# A nanobody against the sulfurtransferase subunit TusC

The nanobody covers a surface of bacterial TusC where loops and helices meet, with exposed hydrophobic side chains bordered by acidic ones.

Target sequence: MGEKKVLINICKAPFGTTFYTEGLRAGVGASAGIDENIPTILFQSDGVFYCLKDVDRTDSLAYFQSFKGMETQLYAVKEDLDERSISEDELAADITVIPRQKAFELFQENDFNMDF

Starting nanobody: QVQLVETGGGLVQAGGSLRLSCAASGRTSSIRLMAWFRQAPGTEREFVALIIRKHAILYADSVKGRFVISRDNDKNMAYLQMNSLKSEDTAIYYCGAATRVRLGFGYPEDRIDYWGQGTQVTVSS

This is the structural model for those sequences.
Amino acid sequence: MGEKKVLINICKAPFGTTFYTEGLRAGVGASAGIDENIPTILFQSDGVFYCLKDVDRTDSLAYFQSFKGMETQLYAVKEDLDERSISEDELAADITVIPRQKAFELFQENDFNMDF
Amino acid sequence: QVQLVETGGGLVQAGGSLRLSCAASGRTSSIRLMAWFRQAPGTEREFVALIIRKHAILYADSVKGRFVISRDNDKNMAYLQMNSLKSEDTAIYYCGAATRVRLGFGYPEDRIDYWGQGTQVTVSS
Repeated sequence: MGEKKVLINICKAPFGTTFYTEGLRAGVGASAGIDENIPTILFQSDGVFYCLKDVDRTDSLAYFQSFKGMETQLYAVKEDLDERSISEDELAADITVIPRQKAFELFQENDFNMDF
Repeated sequence: QVQLVETGGGLVQAGGSLRLSCAASGRTSSIRLMAWFRQAPGTEREFVALIIRKHAILYADSVKGRFVISRDNDKNMAYLQMNSLKSEDTAIYYCGAATRVRLGFGYPEDRIDYWGQGTQVTVSS
């Protein structure tokens, strides 16, 4: 079994380009492919805006539904939320808030990463 | 149905500070997002900063650490504190508001429902 653990590191805000969903798409594709890689999704910096609840998420909702069905771990960095004044109760229920130190450990625990 | 009026623009020397204000009137309870954009002559209107609902804040990379957006919902005001100003910050600054926050397609300006008239900021060397 050649399964790999991949960290999908999403740092850019979900506005304005066709690339805004590429990180989410890569996460879904990793677990659905022949290799069946194990994705973890990390929202950092401006990427934490993907995690807001009670906004129009029409363009990303299907990806998040797929992650829920696959039980993919979704993380947002506490320090980046604080810097942007986003409280944890404003996040979608599937998002686990972690400190920056834990995010660094995720890079070390995974076999490779993809940055978006 | 919503009117926005910017104030606080003017001439300032490089390294100085300026505070812009945006007063909202009309059906202000429908506002979910307020933002600042700017436009220099011969360029496209560019995103500067936004505040979603009451406090969630995003900045353009070019102004991070120098500009601070804030909102006073009781007074229907948004503010842009501009510090460490550079000549590149010279532009007409526009206040914008949206009744709906949507993540995804389009630049933030495409999501703005109401615009103010703009206020000129000129940074001299």

Numbering is sequential along each chain, rather than by an antibody scheme. All structures and outcomes here come from computation, with nothing measured in an assay.

At the start, the binder's CDR2 lies against target F15, F49 and residues 84–86. CDR3 forms backbone hydrogen bonds with target P14, G16 and D56, and salt bridges with D56 and D59. Each candidate mutates the current lead, initially the starting nanobody, and is compared with it.

## G104R

Binder G104, in CDR3, makes backbone hydrogen bonds with target P14 and G16. Carrying G104R, the binder is predicted to attach far less firmly. No reliable pose emerges. With the backbone so close to the target, there may be little room for arginine.

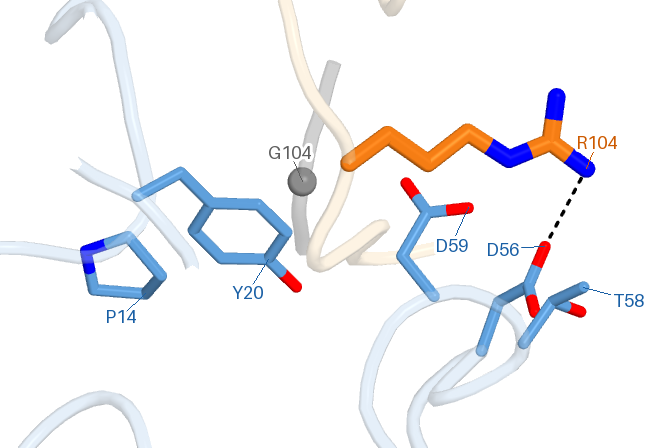
G104R near target P14, D56 and D59, with the old side chain gray, the new one orange and target residues blue. Only one of the repeated predictions is pictured each time, with dashes for its possible hydrogen bonds; only those that persist from model to model count as bonds in the text.

## A56T

Binder A56, in CDR2, rests against target I86. The A56T variant's predicted affinity sinks far below that of the current lead. Its placement is uncertain, so contacts cannot explain the drop, though a branched, polar side chain may fit poorly against isoleucine.

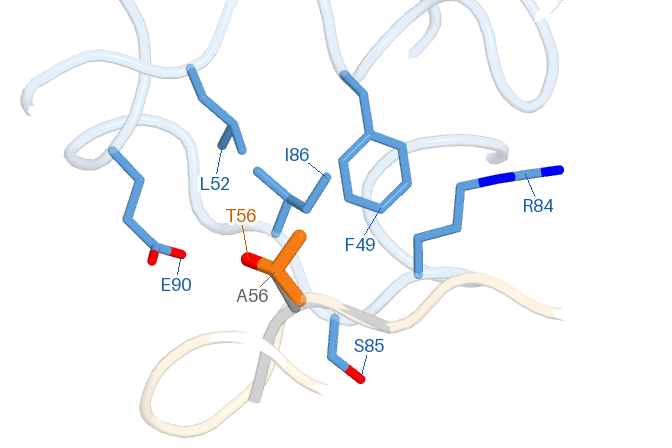
A56T laid onto the earlier pose, near target R84, S85 and I86.

## I57L

Binder I57, in CDR2, shares a backbone hydrogen bond with target R84. Carrying I57L, the binder forms a modelled interaction that roughly matches the current lead's. The pose shifts: leucine meets target F15, D46 and F49, and binder L50 and I52 reach F15, while binder H55 trades target S85 and E90 contacts for R84. Gains and losses plausibly cancel, and the mutation is not kept.

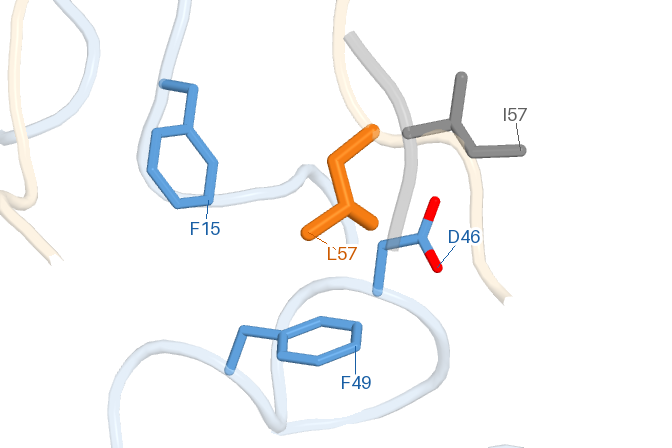
I57L with target F15, D46 and F49, the old binder laid onto the new pose.

## R102P

Binder R102, in CDR3, lies against target D56 and forms salt bridges with D56 and D59. With R102P, the current lead is expected to remain by far the better binder. The variant has no dependable pose. Proline removes a charge suited to this acidic patch and constrains the backbone, and either could be responsible.

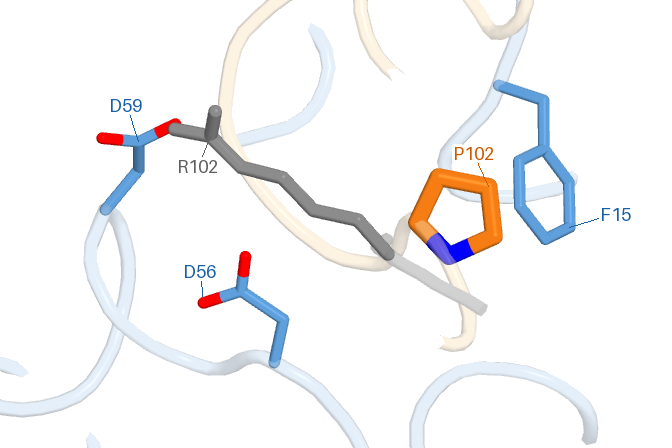
R102P near target F15, D56 and D59.

## R53V

Binder R53, in CDR2, forms a salt bridge with target E90. The prediction is that R53V leaves binding about unchanged. Valine makes no lasting contact. Binder H55 also lets go of target E90 and F105 of target Y20, while binder L103 gains target R57. The E90 bridge seems dispensable, but the lead stays as it is.

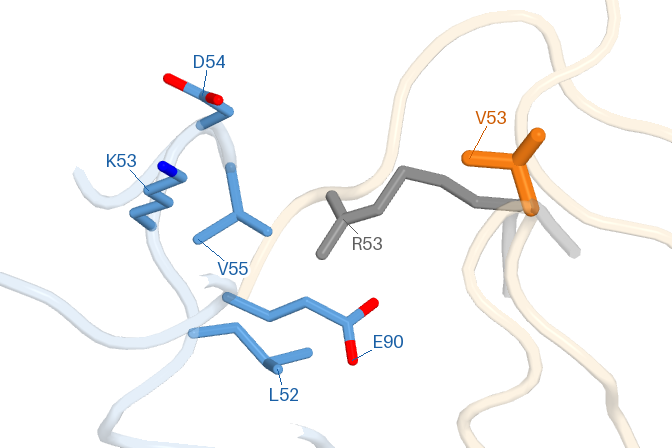
R53V near target L52, D54 and E90.

## G104F

Binder G104 holds target P14 and G16 through its backbone. Carrying G104F, the binder is predicted to attach less firmly. Phenylalanine contacts target P14, Y20, Y50, D59 and S60, and binder L50 and R53 pick up target F15 and D54, respectively. The glycine's hydrogen bonds are gone, however, and added packing apparently cannot make up for disturbing the loop.

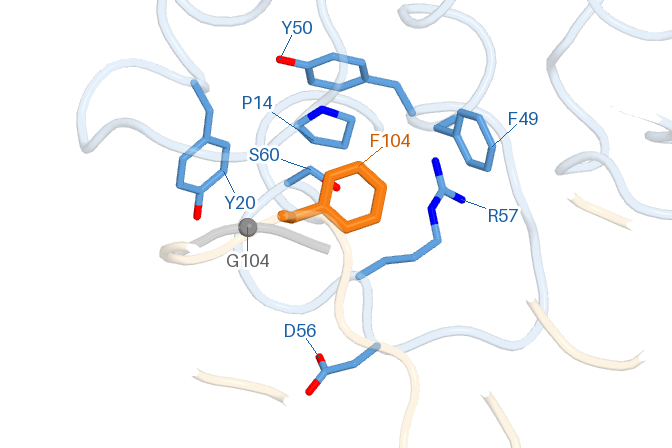
G104F among target P14, Y20, Y50 and S60.

## G104E/Y107F

In CDR3, binder G104 bonds to the backbone of target P14 and G16, and Y107 grazes G16. The G104E/Y107F variant's computed affinity falls below the current lead's. F107 packs against target F15, but E104 sits by target T58 and close to the like charges of D56 and D59, and binder F105 stops packing on D59. Repulsion is a plausible cause, though the two mutations are not separated.

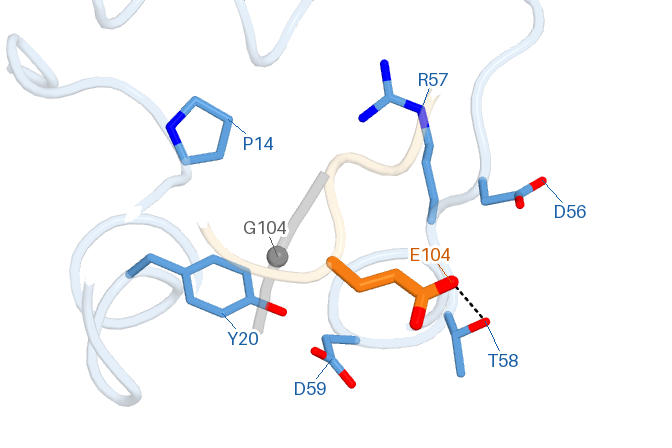
G104E near target D56, T58 and D59.

## R32H/L58V

Binder R32, in CDR1, has no steady contact, while L58, in CDR2, nestles among target A13, F15, D46 and F49. Carrying R32H/L58V, the binder forms a predicted interaction far weaker than the current lead's. No convincing pose results. Valine may be too short to fill this patch, but R32H could also contribute.

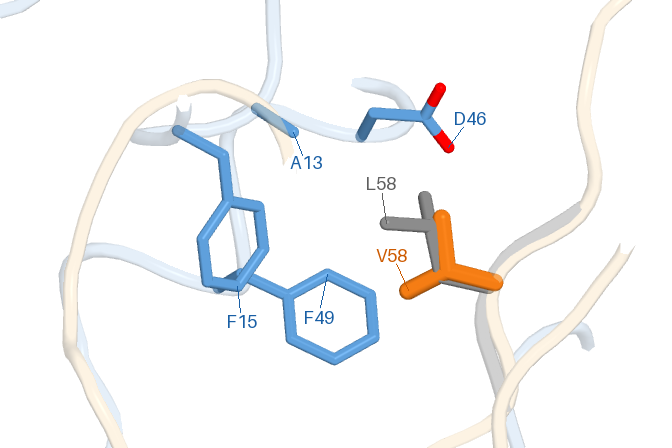
L58V laid onto the earlier pose, with target A13, F15, D46 and F49.

## I52L

Binder I52, in CDR2, packs against target F49. With I52L, the current lead is predicted to be outperformed, and this candidate takes its place. The leucine only brushes target F49 and the target's own L52. Binder K54 gains a salt bridge with target D54 and contact with E90, while binder H55 loses packing on S85 and its E90 contacts. The benefit may come from CDR2 settling differently, since the leucine itself contributes little contact.

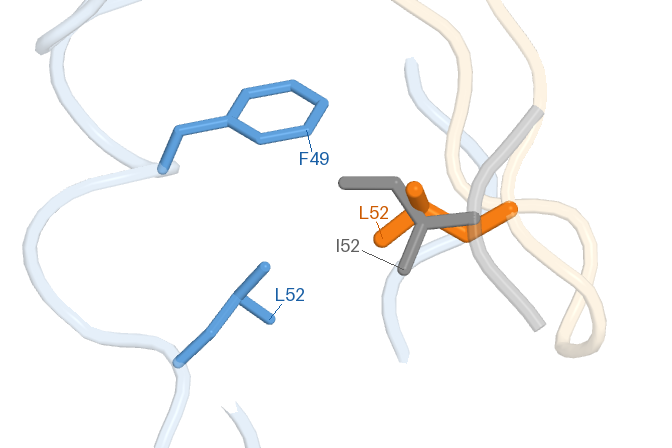
I52L beside target F49 and L52.

## L58Y/G106L

Binder L58 sits among target A13, F15, D46 and F49, and G106, in CDR3, makes a backbone hydrogen bond with target G16. The prediction is that L58Y/G106L greatly weakens binding. Tyrosine keeps the same partners, but L106 loses the hydrogen bond and hardly reaches G16, and binder A56 loses contact with target F49. The lost bond or the bulkier ring could each be costly.

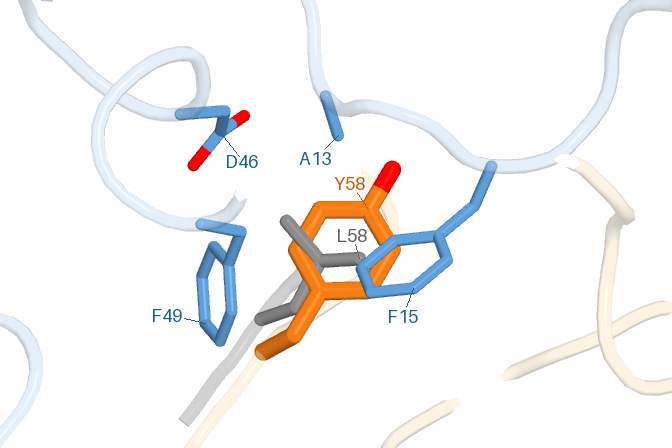
L58Y with target A13, F15, D46 and F49.

## L103Y

Binder L103, in CDR3, packs against target P14, F15, Y50 and V55, and its backbone bonds to D56. Carrying L103Y, the binder is expected to attach less firmly. Tyrosine retains target P14, F15 and V55, adds Y20 and F49, and hydrogen-bonds to the F49 backbone, but loses Y50 and the D56 bond. This pocket seems sized for leucine, with the larger ring displacing the backbone.

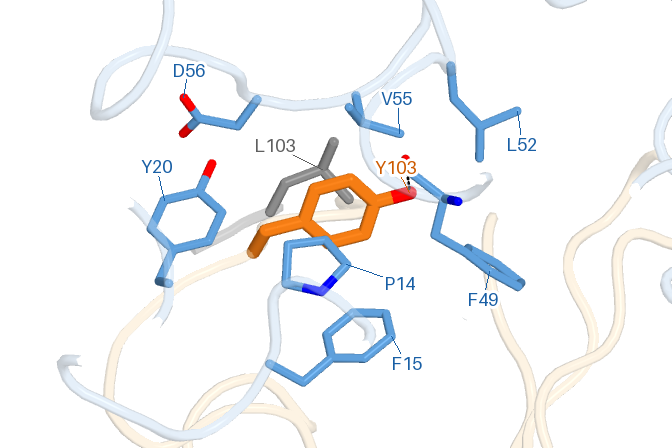
L103Y among target P14, F15, Y20, F49, V55 and D56.

## F105Y

In the current lead, binder F105 of CDR3 only skims target Y20 and D59. The F105Y variant's predicted affinity stays about level with the lead's. Tyrosine rests against target T18, suggesting that this loosely held position has room for a hydroxyl but gains little from it. The mutation is not kept.

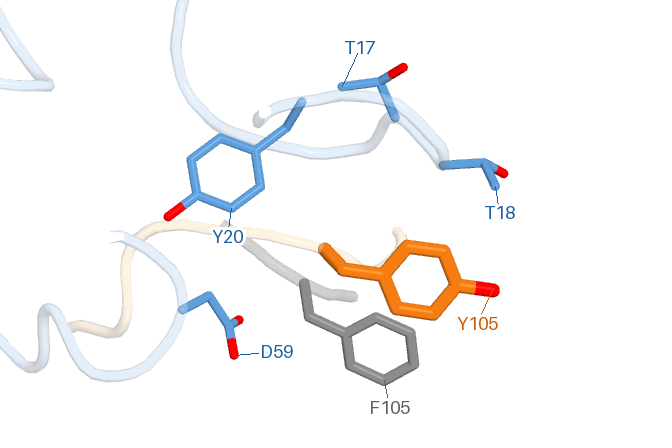
F105Y near target T18, Y20 and D59.

## G104T

Binder G104 now makes its backbone hydrogen bond with target P14 alone. Carrying G104T, the binder forms a modelled interaction weaker than the current lead's. The bond survives, but neighboring binder L103 loses target Y50. Together with the other substitutions here, this suggests that the loop needs glycine's small size or backbone freedom.

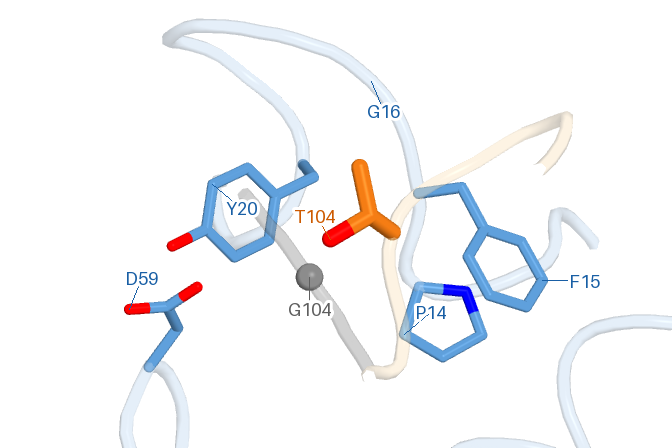
G104T near target P14, F15 and G16.

## P108I

Binder P108, in CDR3, makes only glancing contact with target F15 and G16. With P108I, the current lead is expected to be outperformed, and the mutation is carried forward alongside I52L. Isoleucine packs against target F15, probably covering more of the hydrophobic ring than proline can reach.

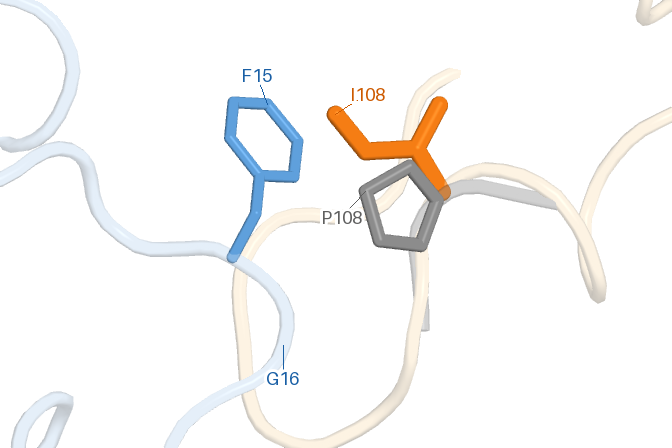
P108I beside target F15 and G16.

## L52N/L103V

Binder L52 lightly touches target F49 and L52, while binder L103 contacts target P14, F15, Y50 and V55 and bonds to the D56 backbone. The prediction is that L52N/L103V sharply weakens binding. No trustworthy pose is found. Asparagine brings polarity to a hydrophobic spot and valine may underfill the pocket, but their shares are unknown.

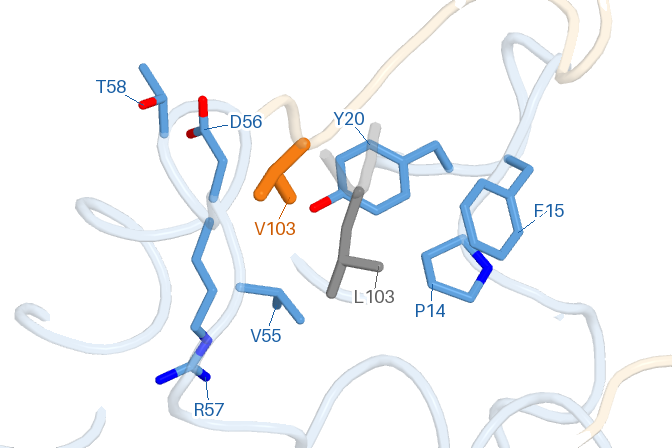
L103V laid onto the earlier pose, near target P14, F15, V55 and D56.

## L58E

Binder L58 lies against target A13, F15, D46 and F49. Carrying L58E, the binder is predicted to attach far less firmly. The complex has no well-defined pose. Glutamate would put a negative charge among nonpolar side chains and next to target D46, which probably explains the loss.

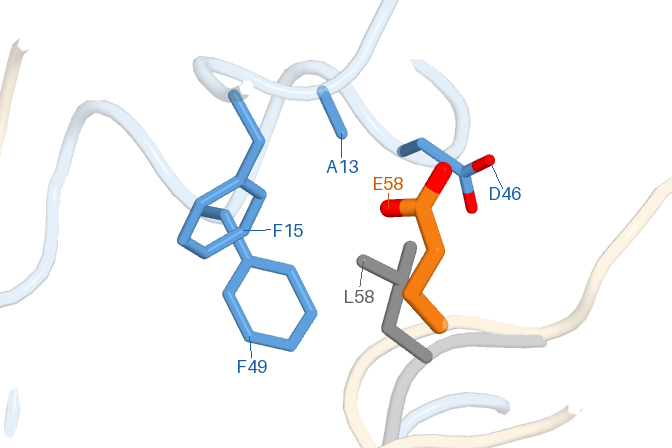
L58E laid onto the earlier pose, with target A13, F15, D46 and F49.

## Y59R/Y107D

Binder Y59, in CDR2, grazes target D46, and Y107 packs against target G16. The Y59R/Y107D variant's predicted affinity rises above the current lead's, and both mutations are kept. R59 forms a salt bridge with target E83, while D107 scarcely touches G16. Binder I57 gains packing on target R84 and binder R111 on F15, while binder A56 loses F49. The new bridge is an appealing explanation, but neither mutation is tested alone.

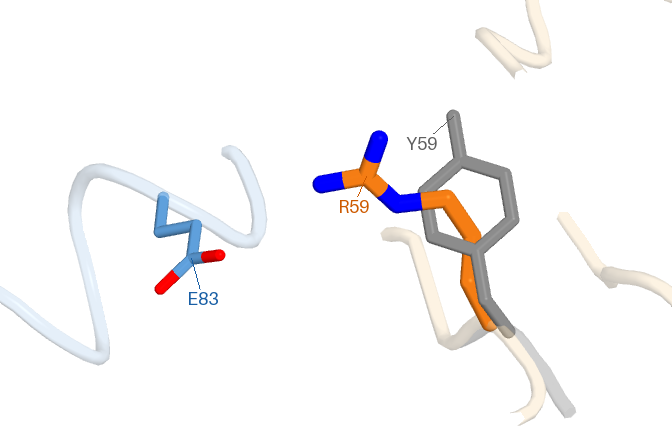
Y59R with target E83.

## The resulting design

The best design overall carries I52L/Y59R/Y107D/P108I. It is predicted to bind far better than the starting nanobody, with a confidently modelled interface.

Final nanobody: QVQLVETGGGLVQAGGSLRLSCAASGRTSSIRLMAWFRQAPGTEREFVALILRKHAILRADSVKGRFVISRDNDKNMAYLQMNSLKSEDTAIYYCGAATRVRLGFGDIEDRIDYWGQGTQVTVSS

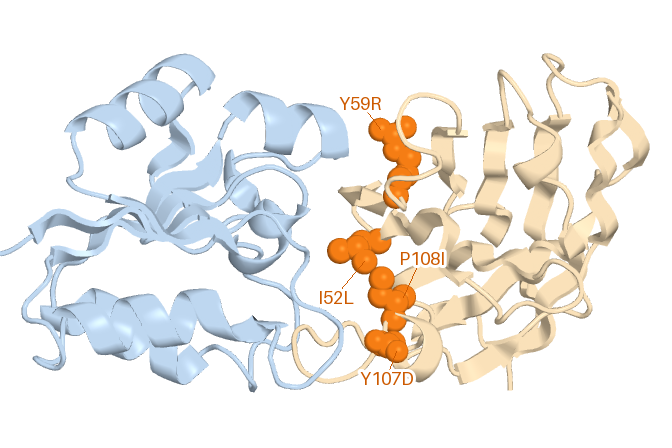
The whole final complex, with the target pale blue, the binder pale orange and the side chains that differ from the start as orange spheres.

## What TusC wants from a binder

The predictions favor well-fitted aliphatic side chains around target F15: leucine at binder positions 58 and 103, and isoleucine at 108. They also favor leucine over isoleucine at binder 52, and alanine at 56 against target I86.

CDR3 does best with its backbone close to target P14, G16 and D56. Binder G104 is preferred over every replacement tried, and G106 is worth keeping, although it is changed only in a pair.

Around this core, the favored design sets positive charges against the target's acids: binder R100 with D56, R102 with D59, K54 with D54, K64 with D46 and R59 with E83. Binder positions 53, 57 and 105 tolerate the changes tried.

The predictions argue against any side chain at binder 104, proline at 102, threonine at 56, tyrosine at 103, and acidic residues facing target D46, D56 or D59. Extra contacts appear to be a poor trade when they disturb the CDR3 backbone.